Antibody Fv designs against a winged helix-turn-helix protein

The target is a winged helix-turn-helix domain-containing protein from Candidatus Omnitrophota, possibly just one domain of it. Its site is mostly helical, with a few loop residues.

Target sequence: MITEIGFVAGDIWRILDEKGSMKLSKVIKQVSHPEDLTLMAVGWLCREGHVTIVEKAHDRILELRKRNV

Starting Fv: VH: EVQLVESGGGLVQPGGSLRLSCAASGFTSSNGPWHWVRQAPGKGLEWVASIFQVFGLTYYADSVKGRFTISADTSKNTAYLQMNSLRAEDTAVYYCARPSPRTPSTYNAYWGQGTLVTVSS VL: DIQMTQSPSSLSASVGDRVTITCRASQSIYYGYAWYQQKPGKAPKLLIYSNNSLQSGVPSRFSGSRSGTDFTLTISSLQPEDFATYYCQQVKYASGTTFGQGTKVEIK

Predicted structure:
């Protein structure tokens, strides 16, 4: 599970790096992974400080967290 | 054009060390993962190591854990495989491989030509 | 510990035949599988990823499917350029990623 979460996190990170920000629902549809693993990877990315979740109305938006470049 | 070019292979005695390099060009992002996959003469593919440099995560096959170290230099768009305490069973062609933007991180759309490592007395 | 068994280890077939290669994992939890083709003296080439997604530039006669822990590559009508060795790959739980031992597809 831990290895799988890391690989899925890598895929989510690369999508966000390319597209900027994205709705969580679109990320789940776009990655070719089970939804439960995808949500666990989002959680891991947030806990590690790589991704921020911003709530807008009923949507959750994923963004890469700003860090020193 | 996306390219991966491995280098640093050669003949080495058992117990020796060798450092492989993989230079990438044509990739739109230097932050993707790197994989090393080897193939012993006449044998199948064996995954060796992976790095997600943006996370500081590394993964190793059990057969090389503790002896090999994968690393990446984002500024040079290059990955490395430091191989220590080499054994005869490490003899193989070593491929560098990477996913495309559309493939999951573990599945390799791009491969280098390979570099031969021979561990022999 | 997850074991990957690719079958058959080799097969002989004629141009036009339907060919099926199977990978079976010893445990049930996986993302998905990829399939690679390798010709002598060449690097592997990605054919199928995420169980059934066809890589760009790969002919539509190649298809992948998954049923539980069984992962299948099918070549619907074998062509002369398809004689090669085929490898499955999957992410092993806790051990990283691994390849099957390969299936050599030979002419007749």
């Amino acid at each position: 599970m831990i290895t799988e979460i890391g690989f899925v996190a890598g895929d989510i990170w690369r999508i966000l790096d390319e597209k900027g920000s994205m709705k969580l629902s679109k990320v789940i549809k776009q990655v070719s992974h089970p939804e439960d693993l995808t949500l666990m990877a989002v959680g891991w990315l947030c806990r590690e400080g790589h991704v921020t979740i911003v709530e807008k109305a009923h949507d959750r938006i994923l963004e890469l967290r700003k860090r020193n470049v | 054009e996306v390219q991966l070019v491995e280098s640093g292979g050669g003949l080495v005695q058992p117990g020796g060390s060798l450092r492989l390099s993989c230079a990438a060009s044509g990739f739109t992002s230097s932050n993707g993962p790197w994989h090393w996959v080897r193939q012993a003469p006449g044998k199948g593919l064996e995954w060796v190591a992976s790095i997600f440099q943006v996370f500081g995560l590394t993964y190793y096959a059990d057969s090389v854990k503790g002896r090999f170290t994968i690393s990446a230099d984002t500024s040079k768009n290059t990955a490395y495989l430091q191989m220590n305490s080499l054994r005869a069973e490490d003899t193989a062609v070593y491929y560098c491989a990477r996913p495309s933007p559309r493939t999951p991180s573990t599945y390799n759309a791009y491969w280098g030509q390979g570099t031969l490592v021979t561990v022999s007395s | 510990d997850i074991q990957m068994t690719q079958s058959p280890s080799s097969l002989s077939a004629s141009v036009g035949d339907r060919v099926t290669i199977t990978c079976r994992a010893s445990q049930s939890i996986y993302y998905g599988y990829a399939w690679y083709q390798q010709k002598p003296g060449k690097a592997p080439k990605l054919l199928i990823y995420s169980n059934n997604s066809l890589q760009s530039g790969v002919p539509s006669r190649f298809s992948g499917s998954r049923s539980g822990t069984d992962f299948t590559l099918t070549i619907s009508s074998l062509q002369p350029e398809d004689f090669a060795t085929y490898y499955c790959q999957q992410v092993k739980y806790a051990s990283g990623t691994t390849f099957g031992q390969g299936t050599k597809v030979e002419i007749k």

Nothing here is measured: structures and outcomes alike are computed predictions. Binder residues are marked HC (heavy chain) or LC (light chain) and numbered sequentially along each chain; unmarked residues are the target's. Each design is built on and compared with the best so far, the template. The first template is the starting Fv, which the model cannot place reliably on the target.

Design 1 is HC S105P, and the predicted outcome for target engagement is a loss. Proline restricts the CDR-H3 backbone, but neither version docks convincingly, so no contact explains the result. The change is dropped.

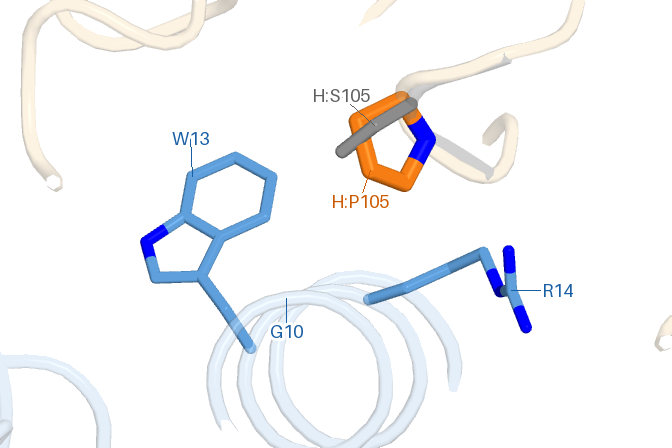
HC S105P near Gly10, Trp13 and Arg14, with the old binder overlaid on the new pose, the old side chain gray, the new orange and target residues blue. Each close-up shows one of several predicted models, with close polar atoms joined by dashes; the discussion ignores those that don't recur across predictions.

Design 2, HC P104H + HC S105N, appears detrimental to modelled binding. With these polar side chains in CDR-H3, the Fv's placement remains uncertain and the cause unclear. The template stays.

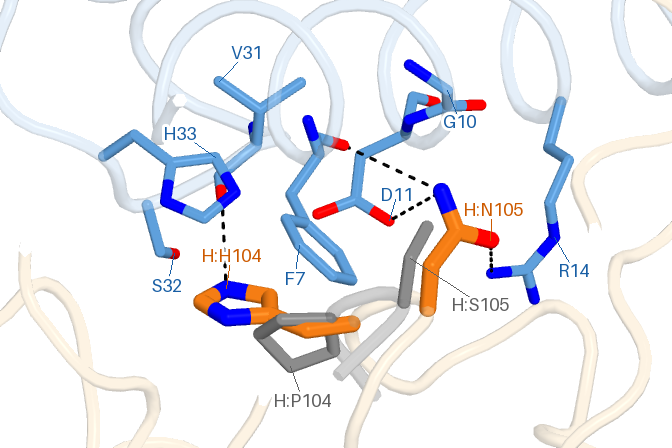
HC P104H + HC S105N near Asp11, Arg14, Ser32 and His33.

Design 3, HC G32D + HC S105L, gives a computed interface likely better than the template's. A defined pose emerges. HC Asp32 in CDR-H1 forms a salt bridge with Arg14, while HC Leu105 lies against Gly10, Asp11 and Arg14 and makes a backbone hydrogen bond to Asp11. The acid complements arginine's charge, and leucine plausibly fills the space that glycine leaves on the helix. Their contributions cannot be separated, and both carry forward.

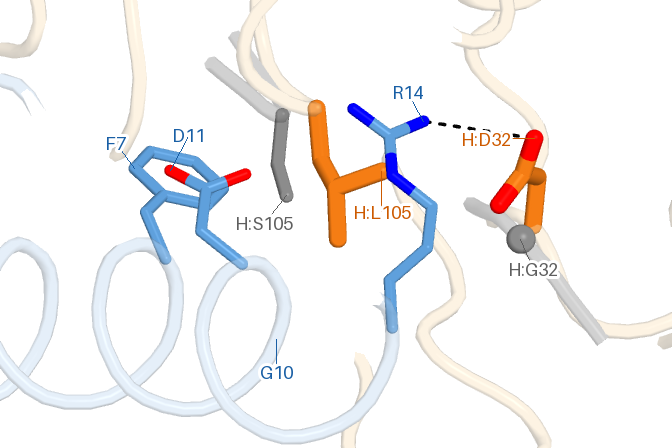
HC G32D + HC S105L with Phe7, Gly10, Asp11 and Arg14.

Design 4 examines HC F52I + LC K92Y, and the result is a predicted gain. In CDR-H2, HC Ile52 keeps the phenylalanine's contact with Phe7 and adds Gly6. In CDR-L3, LC Tyr92 rests on Thr3 and Glu4, which lysine only grazes. The added packing may outweigh the contacts that LC Val91 and LC Thr97 lose with Phe7. The pair joins the template.

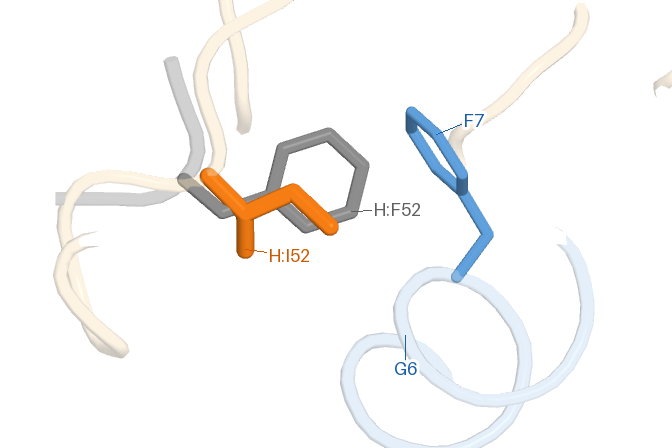
HC F52I beside Gly6 and Phe7.

Design 5, HC F55I + HC T106D, is expected to leave the Fv a far weaker binder. In the template, HC Phe55 of CDR-H2 sits in a largely hydrophobic pocket formed by Ala9, Gly10, Trp13, Trp44, Leu45 and His50, and HC Thr106 of CDR-H3 meets Phe7. The variant has no dependable pose. Isoleucine's branching near the backbone may suit the pocket poorly, or aspartate may be unwelcome beside an aromatic ring. Neither is kept.

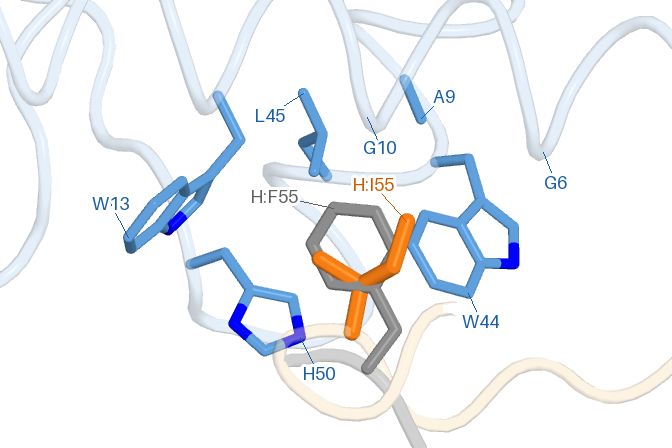
HC F55I among Trp13, Trp44, Leu45 and His50.

Design 6 introduces HC F55W, and the target is predicted to find it a much looser partner. This change alone costs the Fv its defined pose, suggesting that the pocket holding phenylalanine lacks room for the larger indole. The template stands.

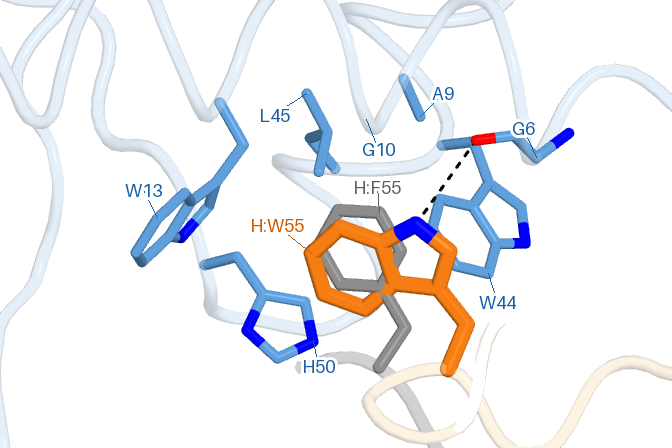
HC F55W among Ala9, Trp13, Trp44 and Leu45.

Design 7 is HC T103Y + HC P104V, and the computed outcome is a large loss. In the template's CDR-H3, HC Thr103 makes a backbone hydrogen bond to Arg14, and HC Pro104 brushes Asp11 and Arg14. The variant cannot be placed reliably. Added bulk or the loss of proline's rigidity could reshape the loop, and both changes are discarded.

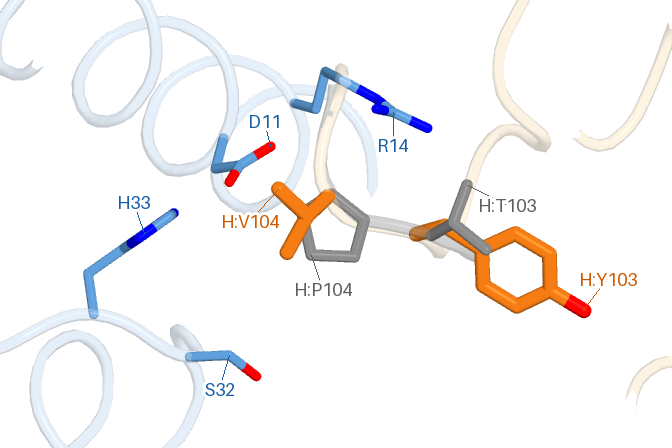
HC T103Y + HC P104V near Asp11, Arg14, Ser32 and His33.

Design 8, HC T106R + LC A94S, appears beneficial to predicted binding. HC Arg106 contacts Phe7 as threonine does, but offers a longer chain and perhaps a cation–π interaction. In CDR-L3, LC Ser94 trades alanine's faint contact with Thr3 for one with Glu4. The contacts do not settle which matters, and both are kept.

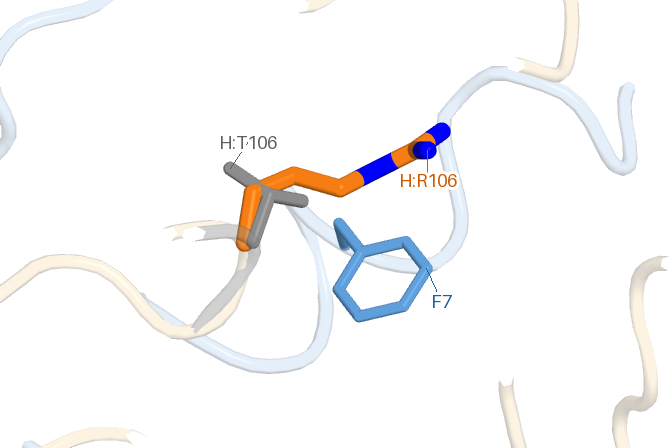
HC T106R beside Phe7.

Design 9, HC P104K + LC Y93S, has a modelled interface likely equal to the template's. Where proline makes only glancing contact, HC Lys104 lies along Asp11, Ser32 and His33 and hydrogen-bonds to the Ser32 backbone. In CDR-L3, however, LC Ser93 merely skims Thr3 and Glu4, giving up tyrosine's packing against Val8 and Leu37 and its hydrogen bond to His33. Gain and loss may cancel. The template is unchanged.

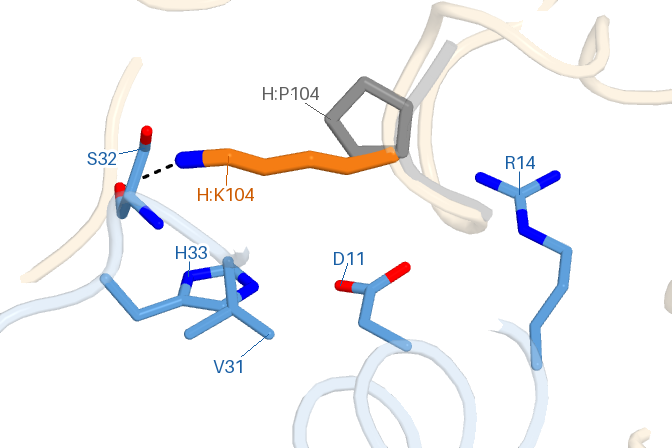
HC P104K with Asp11, Arg14, Ser32 and His33.

Design 10 examines HC F55L + HC P104K + LC Y93S, and the result is a computed gain. HC Leu55 keeps all of phenylalanine's pocket partners except Gly10. HC Lys104 repeats its contacts from design 9, LC Ser93 now makes a backbone hydrogen bond to Glu4, and HC Leu57 takes over Gly6 from HC Ile52. Only HC F55L separates this design from the previous one, so it earns the credit in this background, perhaps because compact leucine seats more easily. All three changes carry forward.

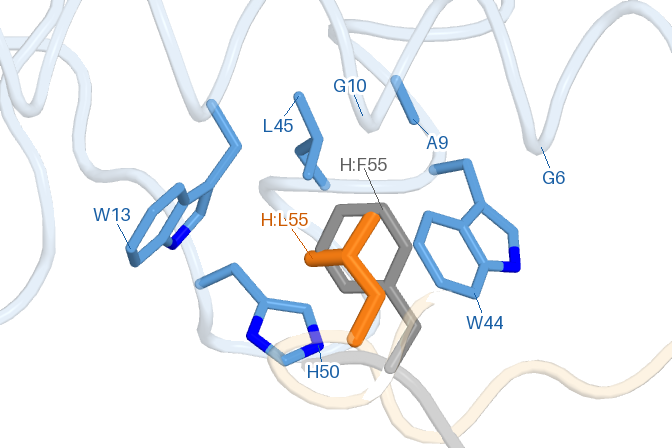
HC F55L among Ala9, Trp13, Trp44, Leu45 and His50.

Design 11, HC R106L, leaves the Fv a weaker binder in the model. Both side chains lie against Phe7, so greasy contact alone seems insufficient. Arginine's positive charge may suit the ring and nearby Asp11, which would also fit the result with aspartate in design 5. HC Arg106 stays.

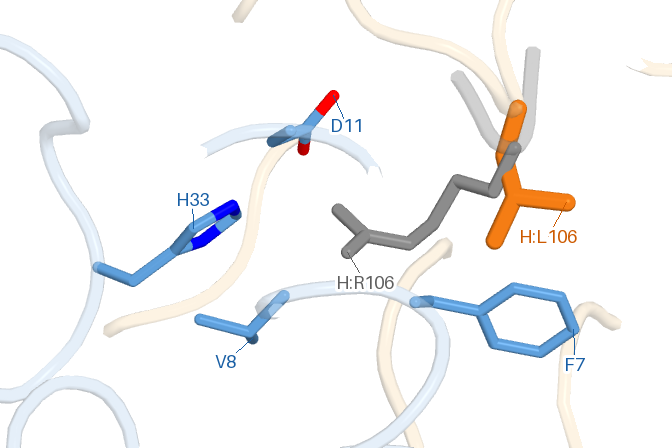
HC R106L with Phe7, Val8, Asp11 and His33.

Design 12 introduces LC G32E, and the target is expected to find it a tighter partner. This CDR-L1 glycine has no consistent target contact, and LC Glu32 only just reaches the target's Ser32. So light a touch does not explain the gain. The change enters the template.

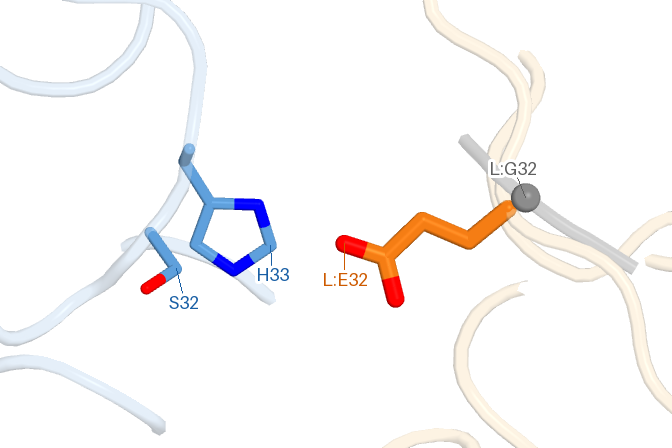
LC G32E near the target's Ser32 and His33.

Design 13 is HC Y59N + LC Y30H, and the predicted outcome is a loss. HC Tyr59 in CDR-H2 spans Thr3 and Phe7; asparagine keeps Thr3 and hydrogen-bonds to it but loses Phe7. In CDR-L1, LC His30 retains tyrosine's contacts with Pro34 and Leu37 and adds a hydrogen bond to Asp36. Elsewhere, LC Tyr92 gains a hydrogen bond to His33, while LC Ser94 loses its backbone bond to Glu4. The new polar contacts apparently fail to repay what is lost, and the pair is dropped.

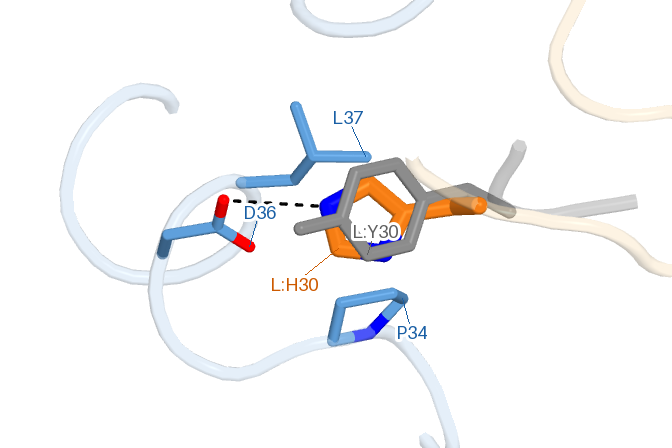
LC Y30H with Pro34, Asp36 and Leu37.

Design 14, HC S50N + LC Y30F, appears strongly detrimental to computed binding. HC Asn50 in CDR-H2 still meets Phe7 but may crowd it more than serine does. LC Phe30, lacking tyrosine's hydroxyl, loses Leu37 and scarcely reaches Pro34. Either change could be responsible, and neither is kept.

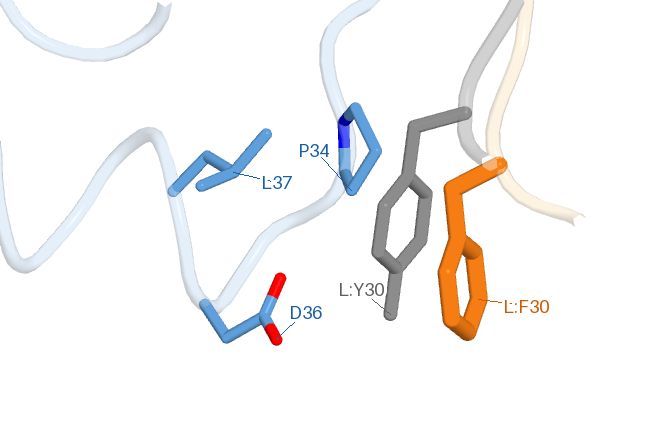
LC Y30F with Pro34, Asp36 and Leu37.

Design 15, HC L55M, gives a predicted interface likely worse than the template's. Methionine touches the same pocket residues as leucine, so the contacts offer no explanation, though its flexible chain may cost more to hold still. HC Leu55 stays.

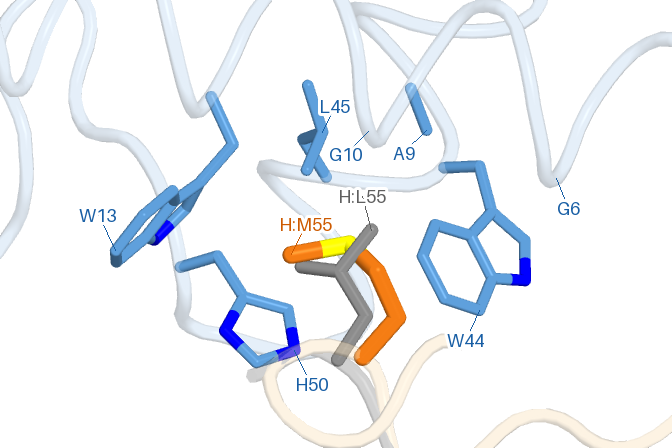
HC L55M among Ala9, Trp13, Trp44, Leu45 and His50.

The best overall is design 12, which has a confidently modelled interface and is predicted to bind far better than the start. It carries HC G32D + F52I + F55L + P104K + S105L + T106R and LC G32E + K92Y + Y93S + A94S.

Final Fv: VH: EVQLVESGGGLVQPGGSLRLSCAASGFTSSNDPWHWVRQAPGKGLEWVASIIQVLGLTYYADSVKGRFTISADTSKNTAYLQMNSLRAEDTAVYYCARPSPRTKLRYNAYWGQGTLVTVSS VL: DIQMTQSPSSLSASVGDRVTITCRASQSIYYEYAWYQQKPGKAPKLLIYSNNSLQSGVPSRFSGSRSGTDFTLTISSLQPEDFATYYCQQVYSSSGTTFGQGTKVEIK

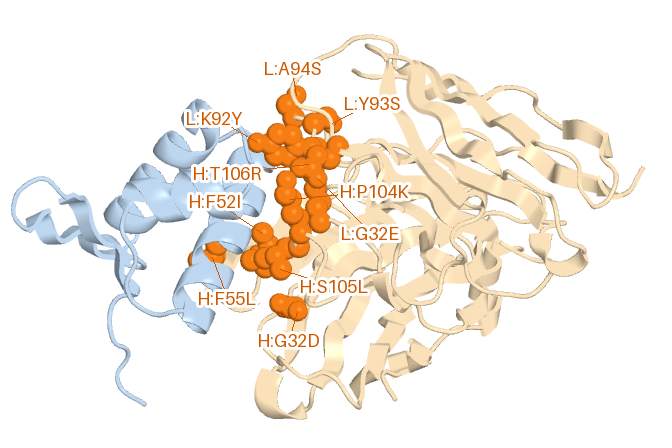
The final complex, with the target pale blue, the binder pale orange and side chains that differ from the start as orange spheres.

The predictions favor a binder that surrounds Phe7, here with HC His35, Ser50, Ile52, Tyr59 and Arg106, where arginine outperforms leucine. The pocket lined by Trp13 and Trp44 prefers a compact hydrophobic side chain at HC 55, with leucine the best tried. Around Asp11 and Arg14, the favored combination is an acid at HC 32, lysine at HC 104, leucine at HC 105 and backbone hydrogen bonds from CDR-H3. LC Tyr30 covers Pro34 and Leu37, LC Tyr92 meets Glu4 and His33, and LC Glu32 helps for unclear reasons. The predictions argue against tryptophan or methionine at HC 55. Less certainly, since these changes come in pairs, they also discourage an acid at HC 106, extra bulk at HC 50 or HC 103, and replacing HC Tyr59 or LC Tyr30.